Designing a minibinder against a nitroreductase

A tryptophan sits on one of the helices that form this site on a nitroreductase from Actinoplanes regularis, with alanines and arginines nearby. The binder is a 67-residue miniprotein. Every structure here, and every gain, loss or tie, is calculated rather than measured.

Target sequence: MDVYNAVWTRQSIRRFTDRPVPREVFERVLTAAANAPSGSNLQPWNVYVVSGDLLTKLKNTVAGRVAAGDSGDDREFANLPPEVRSPYLERMAALGEGLYGSQGVARGDVAGRARIRARNWNCFGAGTALFCYLDRDMPKPRWADVGIYLQTVMLLLRAEGLHSCTQEIWGEYHLSVAEVTAPQPERMLFCGMSIGFADPTVTHPRIRRAPLSETVTFLD

Starting binder: SINLEKIKNSKDGKKFLKIFKKGYRKAMRGDDSAEKLFKKAKKLFESIGQDPALMELLLDFPDDPSF

Folding the sequences together gives this model.
Amino acid sequence: MDVYNAVWTRQSIRRFTDRPVPREVFERVLTAAANAPSGSNLQPWNVYVVSGDLLTKLKNTVAGRVAAGDSGDDREFANLPPEVRSPYLERMAALGEGLYGSQGVARGDVAGRARIRARNWNCFGAGTALFCYLDRDMPKPRWADVGIYLQTVMLLLRAEGLHSCTQEIWGEYHLSVAEVTAPQPERMLFCGMSIGFADPTVTHPRIRRAPLSETVTFLD
Amino acid sequence: SINLEKIKNSKDGKKFLKIFKKGYRKAMRGDDSAEKLFKKAKKLFESIGQDPALMELLLDFPDDPSF
């Protein structure tokens, strides 16, 4: 698969089959992904690939916390700015319309949206999840390096015929993730990523992007 | 706009968050009583000057690929 096709076909897939992904595929992908650039070559990403019985244990642990009415863990960082204003507010609203509408959840059905949101902790049916950490004291440019690395992984997964979905929502249960990943104490969970084969029996909606002129200006 | 800072730091905003989170946890379990809590939360959200049509955006899009 050429790089343009990987980019054009990469999307967040939220329904996976149970088909297993061989360990050697992850070894190949993650070896190549180490070529992602980083400031001063610091390579600030720390990755834990979880599958099999251990992933099932994590899913069951979080499902048990939810069933017990547990309020989750305090997030270590904010996912949104202090005030969500234009143009970001409209982009969020449009995303929600496309995502939830495609699943038959009507506008204003907050309970329906919450139920769909809960599918995250089952990794959307995937048999493998990747959890990415960075040291809490890393400055903003090193956080961007993690983003470059994760996109590099996602494109390489496309070249292997796989799909993924990044999941910041694991921040709500990051202590449960840490029981499984056992990270060094200075490391903070950045996000999870569900990885697998897209379910061919469902429609996976494409998410609209802002027009080029809203994010790019050419200056001569 | 949604003013997350005002919601988190005001008395009525904290009351809203408590009710909203309770509704969210019930909805995740499939408990139909969540609808009554979200109805209450929507009224509180409006009373603190927030647009009730935007309340559902507070669910931290469950898997948004953006960072």

Each candidate is compared with the parent sequence, the best design so far. Mutated residues belong to the binder, and the residues they touch belong to the target.

1. Problem: Ala27, in helix 2, rests on Ala111, while Glu35, in helix 3, has no lasting contact. What do Ala27→Gln and Glu35→Asp do? Solution: The pair is predicted to be harmless, and the parent stays. Gln27 reaches Val110 and hydrogen-bonds to Arg117, but binder Tyr24 loses its own bond to that arginine, so the changes may cancel.

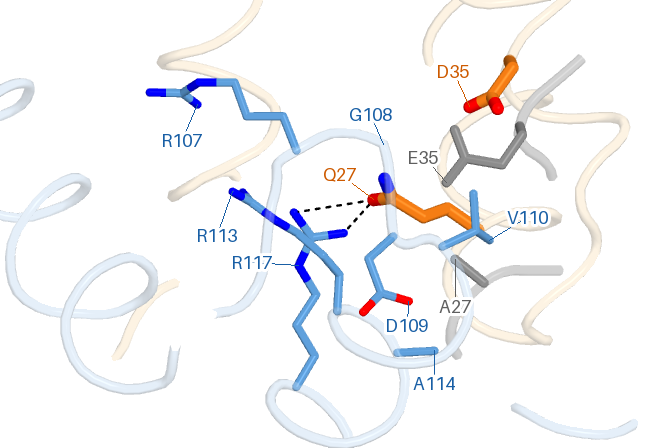
Ala27→Gln and Glu35→Asp near Val110 and Arg117, with old side chains gray, new ones orange and target residues blue. Dashes in these pictures mark polar contacts in a single prediction; the text counts only contacts that most of the models share.

2. Problem: Leu4, in helix 1, lies against Leu80, and the backbone of loop residue Pro62 bonds to Asn120. How do Leu4→Phe and Pro62→Lys fare? Solution: The candidate scores level with the parent and is set aside. The binder shifts, Phe4 keeps only a backbone bond to Pro82, and Lys62 grazes Ser71 and Glu172. New contacts elsewhere may compensate.

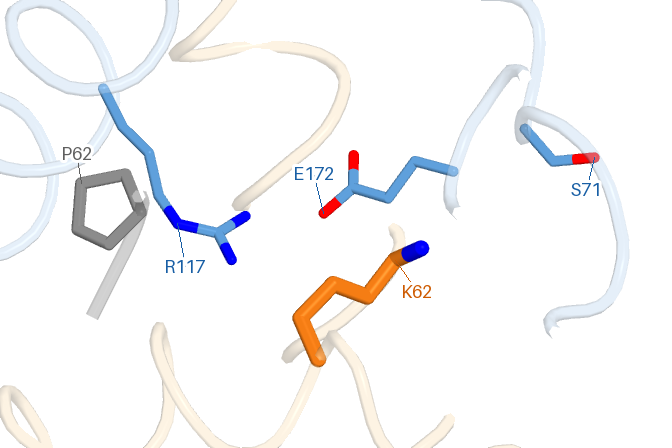
Pro62→Lys near target Ser71, Arg117 and Glu172, with the old binder overlaid on the new pose.

3. Problem: Met55, in helix 4, brushes Val110, and loop residue Asp63 forms a salt bridge with Arg14 and touches Cys165. What follows from Met55→Arg and Asp63→Glu? Solution: They are computed to be highly unfavorable, leaving no reliable binding arrangement. Glutamate may be too long for the site, or arginine may be repelled by the target's arginines.

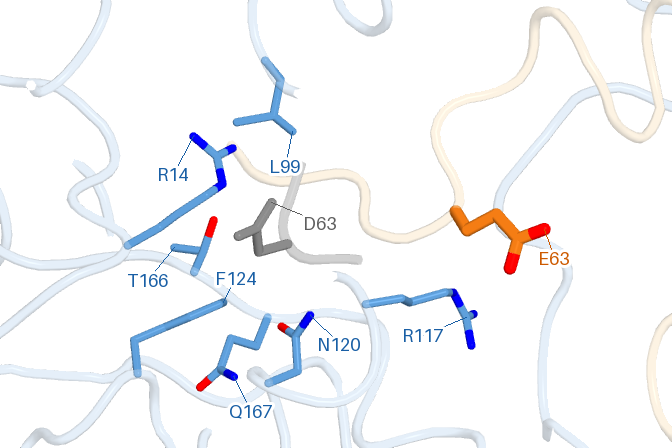
Asp63→Glu, superimposed on the parent's pose, near target Arg14, Asn120 and Gln167.

4. Problem: Tyr24, in helix 2, contacts Ala114 and hydrogen-bonds to Arg117, while loop residue Phe61 lies on Met92 and Leu95. What about Tyr24→Leu with Phe61→Tyr? Solution: The computed effect is neutral, so the parent stands. Leu24 retains Ala114, and Tyr61 only skims Leu95. Binder Asp60 picks up Met92, perhaps offsetting the losses.

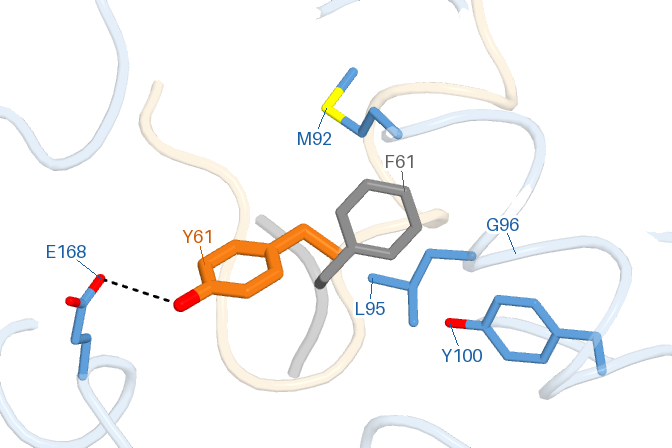
Phe61→Tyr beside target Met92, Leu95 and Tyr100.

5. Problem: Ile2, in the opening loop, touches Leu89 and pairs its backbone with Val84, while Arg29, in helix 2, leans on Ala67. What comes of Ile2→Leu and Arg29→Ala? Solution: This candidate scores above the parent and replaces it. Leu2 keeps only the backbone bond, and Ala29 grazes Val66. The gain may be indirect, since binder Tyr24 and Arg25 now engage Glu172.

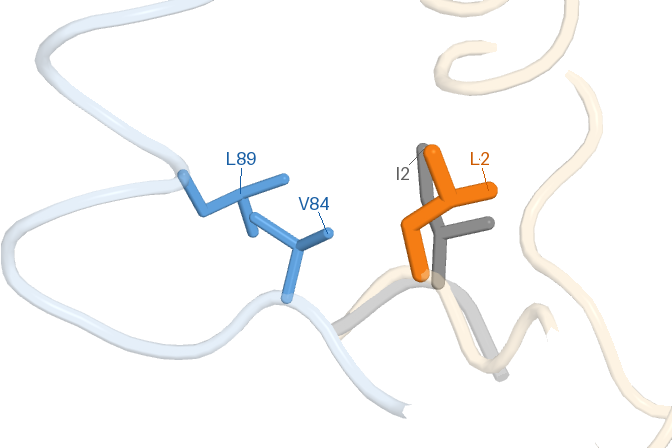
Ile2→Leu beside target Val84 and Leu89.

6. Problem: Leu58, in helix 4, brushes Arg117, and Pro62 now nestles against Arg14, Leu99 and Tyr100 while bonding to Asn120. Do Leu58→Asn and Pro62→Asn help or hurt? Solution: They are expected to hurt. The binder moves, Asn58 finds no steady partner, and Asn62 turns to Asn79. Giving up proline's nonpolar contacts is a plausible cost.

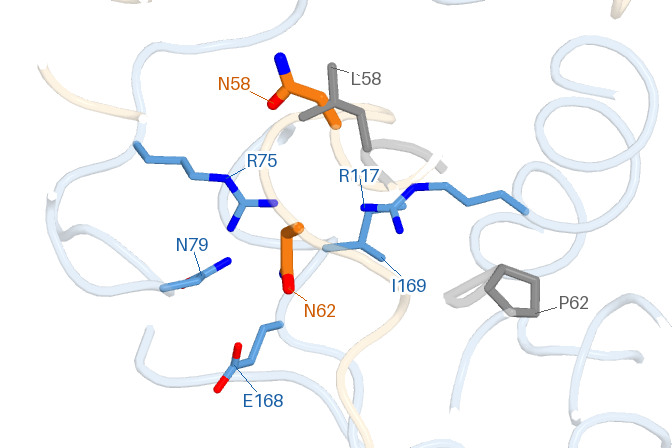
Leu58→Asn and Pro62→Asn near target Asn79 and Arg117, with the old binder overlaid on the new pose.

7. Problem: Loop residue Asn3 touches Glu83. Arg25, in helix 2, bonds to Tyr173 and the backbone of Asp70 and Ser71, and pairs with Glu172. Where do Asn3→Thr and Arg25→Asn lead? Solution: The result scores below the parent. Thr3 makes only glancing contact, and Asn25 retains just the Asp70 bond. Asparagine perhaps surrenders arginine's reach without offering nonpolar packing in return.

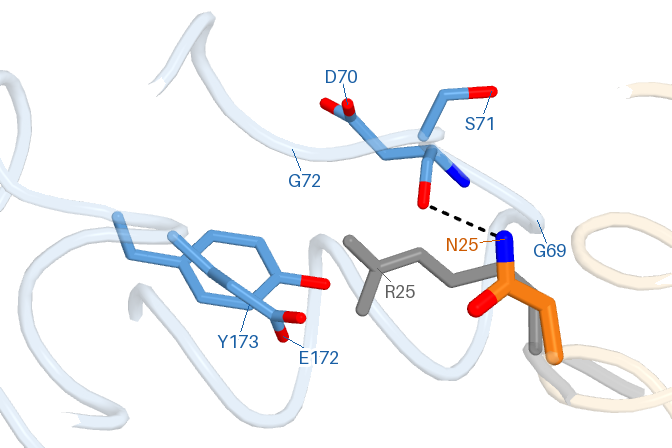
Arg25→Asn near target Asp70, Ser71, Glu172 and Tyr173.

8. Problem: In the closing loop, Phe61 touches Leu95 and Leu99, and Pro65 sits among Arg75, Asn79, Glu168 and Ile169. What is the effect of Phe61→Tyr with Pro65→Phe? Solution: It is predicted to be harmful. Tyr61 moves to Leu80, and Phe65 has no lasting contact. Since Tyr61 is tolerated in candidate 4, suspicion falls on losing the compact proline, though the parents differ.

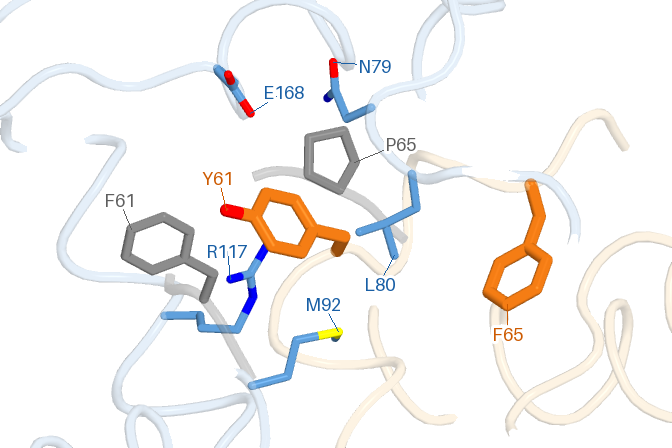
Phe61→Tyr and Pro65→Phe near target Asn79, Leu80 and Glu168, with the old binder overlaid on the new pose.

9. Problem: Tyr24 now bonds to both Arg117 and Glu172, and Ala27 still rests on Ala111. How does the binder take Tyr24→Leu and Ala27→Asp? Solution: It scores far below the parent, with no dependable placement on the target. Leu24 and Gln27 each appear in earlier ties, so forcing a charge against Ala111 is a likely cause, although Tyr24 also has more to lose in this parent.

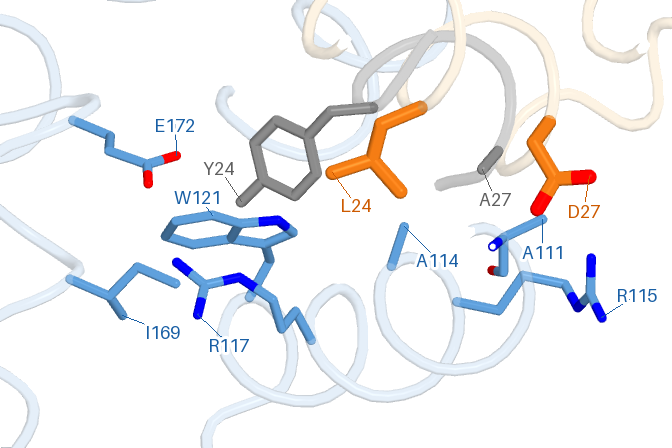
Tyr24→Leu and Ala27→Asp, superimposed on the parent's pose, near target Ala111, Ala114 and Arg117.

10. Problem: Glu5, in helix 1, touches Pro82 and bonds to its backbone, while Tyr24 spans Ala114, Arg117 and Glu172. What do Glu5→Ala and Tyr24→Asn bring? Solution: The combination is computed to be unfavorable. Ala5 preserves the backbone bond, but Asn24 scarcely reaches Ala114. A short polar side chain probably leaves this space underfilled.

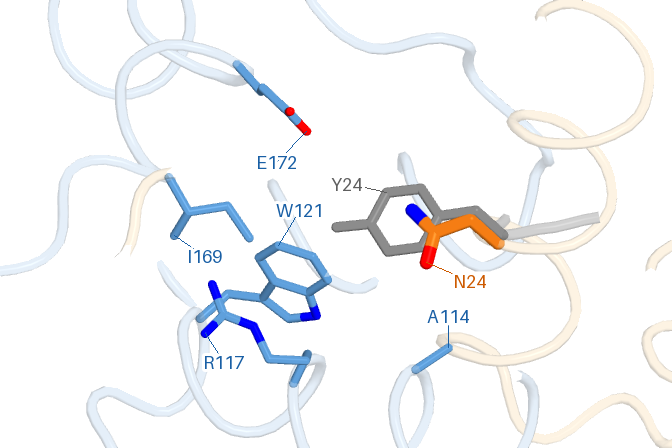
Tyr24→Asn near target Ala114, Arg117 and Glu172.

11. Problem: Leu2's only steady contact is its backbone bond to Val84. Does Leu2→Lys matter? Solution: This mutation alone is expected to hurt badly, and no convincing complex emerges. The backbone bond does not explain that, but a positive charge may be unwelcome near the target's Val84, Arg85 and Leu89.

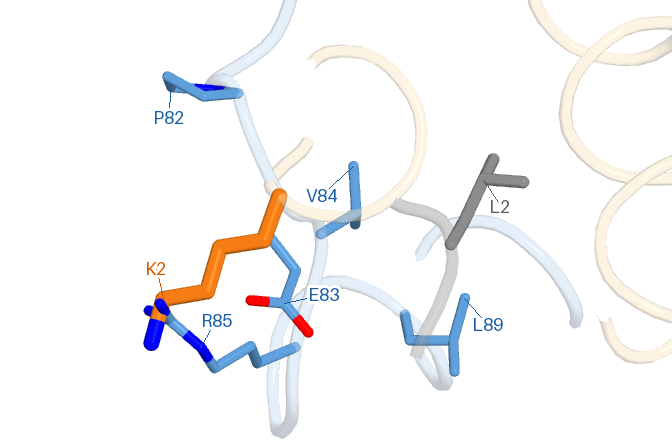
Leu2→Lys, superimposed on the parent's pose, near target Val84, Arg85 and Leu89.

12. Problem: Leu2 pairs with Val84, and Arg25 holds its polar links to Asp70, Ser71, Glu172 and Tyr173. What happens with Leu2→Ile and Arg25→Val? Solution: The pair is predicted to be helpful and enters the parent sequence. Ile2 regains Leu89, and Val25 settles against Gly69, Asp70 and Ser71. A compact side chain may fit this target loop better than a long, flexible one.

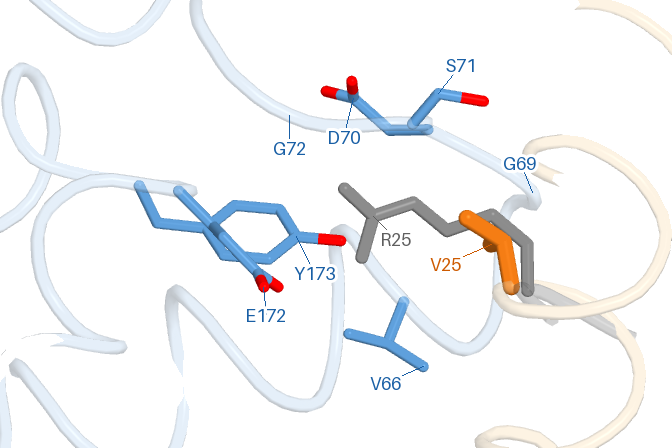
Arg25→Val near target Gly69, Asp70 and Ser71.

13. Problem: Glu56, in helix 4, forms a salt bridge with Arg113 and bonds to the backbone of Gly108. What does Glu56→Pro do? Solution: The candidate scores below the parent. Pro56 touches Arg107 and Val110 but can make neither polar link, which probably explains the drop. Proline may also strain the helix.

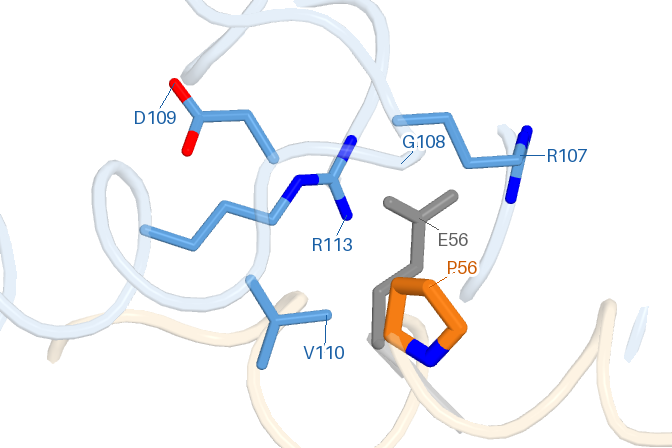
Glu56→Pro near target Arg107, Gly108, Val110 and Arg113.

14. Problem: Ile2 touches Val84 and Leu89, and loop residue Asp60 forms a salt bridge with Arg113. How do Ile2→Leu and Asp60→Pro compare? Solution: They are computed to be favorable, and both carry forward. Leu2 gives up Leu89, while Pro60 meets Met92 and bonds to Tyr100 through its backbone. Proline may stiffen the loop in a useful shape, though its contribution is not isolated.

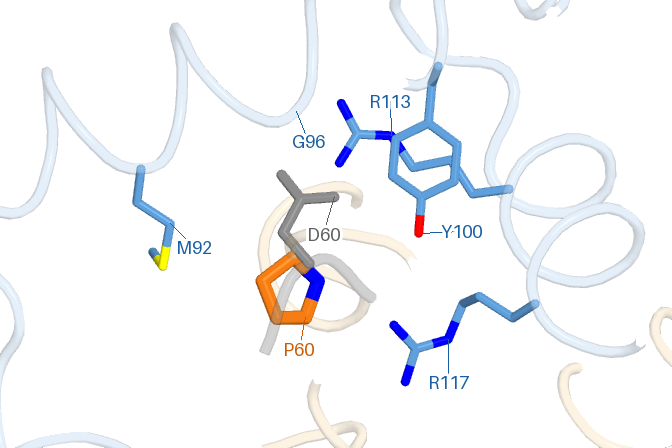
Asp60→Pro near target Met92, Tyr100 and Arg113.

15. Problem: Lys21, in helix 2, grazes Ser71, and Pro62 lies against Arg14, Leu99 and Tyr100. What results from Lys21→Arg and Pro62→Asn? Solution: The change is predicted to be harmful. Arg21 gains a bond to Ser71's backbone, but Asn62 only skims Arg75 and Asn79. Together with candidate 6, this suggests that proline matters once it occupies this niche, which it does not in candidate 2's parent.

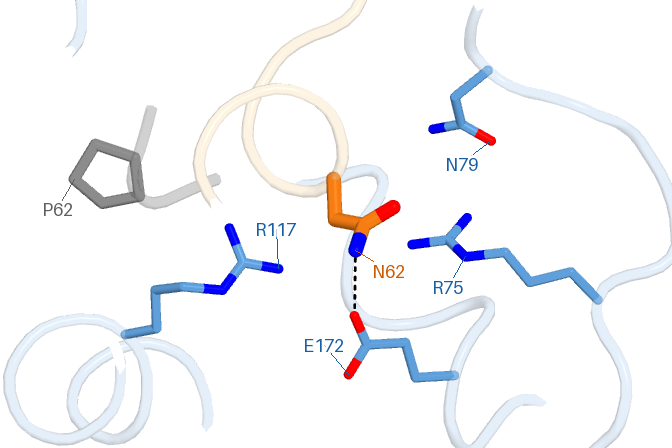
Pro62→Asn near target Arg75 and Asn79, with the old binder overlaid on the new pose.

16. Problem: Val25 rests on Val66, Gly69 and Ser71. What does Val25→Arg do on its own? Solution: It is expected to hurt. Arg25 bonds to Gly69's backbone but leaves Val66, as does binder Ala29. This isolates a preference for valine over arginine, plausibly because valine fits more closely.

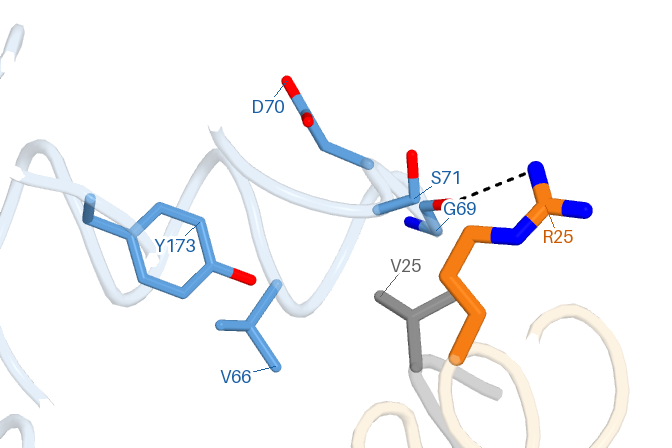
Val25→Arg near target Val66, Gly69 and Ser71.

17. Problem: Phe61 touches Leu95 and Leu99, and its backbone bonds to Arg117. What does Phe61→Ile change? Solution: The candidate scores above the parent and takes its place. Ile61 has the same partners, so contacts alone do not explain the gain. A smaller, branched side chain may sit more comfortably between the leucines.

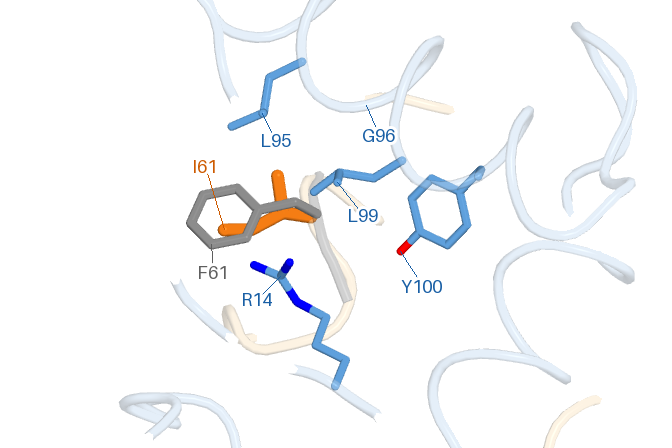
Phe61→Ile beside target Leu95, Leu99 and Tyr100.

Candidate 17 is the best design overall and scores far above the start, with a confidently predicted interface. It carries Ile2→Leu, Arg25→Val, Arg29→Ala, Asp60→Pro and Phe61→Ile.

Final binder: SLNLEKIKNSKDGKKFLKIFKKGYVKAMAGDDSAEKLFKKAKKLFESIGQDPALMELLLPIPDDPSF

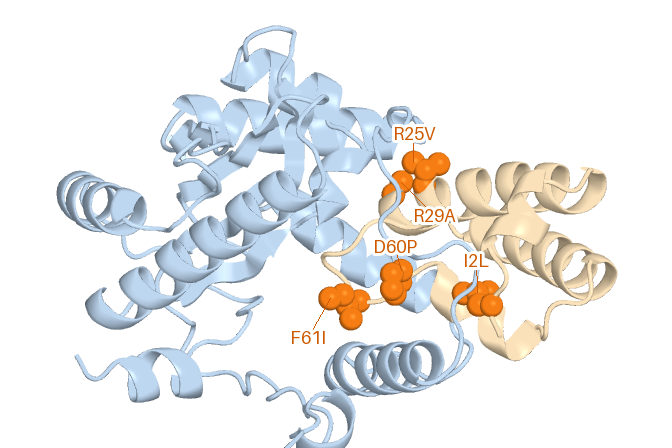
The final complex, with the target pale blue, the binder pale orange and side chains that differ from the start as orange spheres.

What does this target want? The predictions favor leucine or isoleucine at binder position 2, where the backbone pairs with the target's Val84. Along helix 2, they favor a bulky residue such as Tyr24 reaching Ala114, Arg117 and Glu172, and a compact Val25 against the target's Val66 and adjoining loop. Binder Met28, never varied, covers the target's Trp121. In helix 4, Glu56 supplies a negative charge for the target's Arg113.

In the binder's closing loop, the predictions favor nonpolar Pro60, Ile61 and Pro62 against the target's Met92, Leu95, Leu99 and Tyr100. They also support keeping Asp63, paired with the target's Arg14, and Pro65, though the evidence for both, as for the prolines at 60 and 62, comes from paired mutations. They most clearly disfavor Lys2, Arg25 and Pro56 in the binder. Asparagine at 24, 25 or 62, Asp27, Phe65, and Arg55 with Glu63 are also best avoided, although each is tested only alongside another change.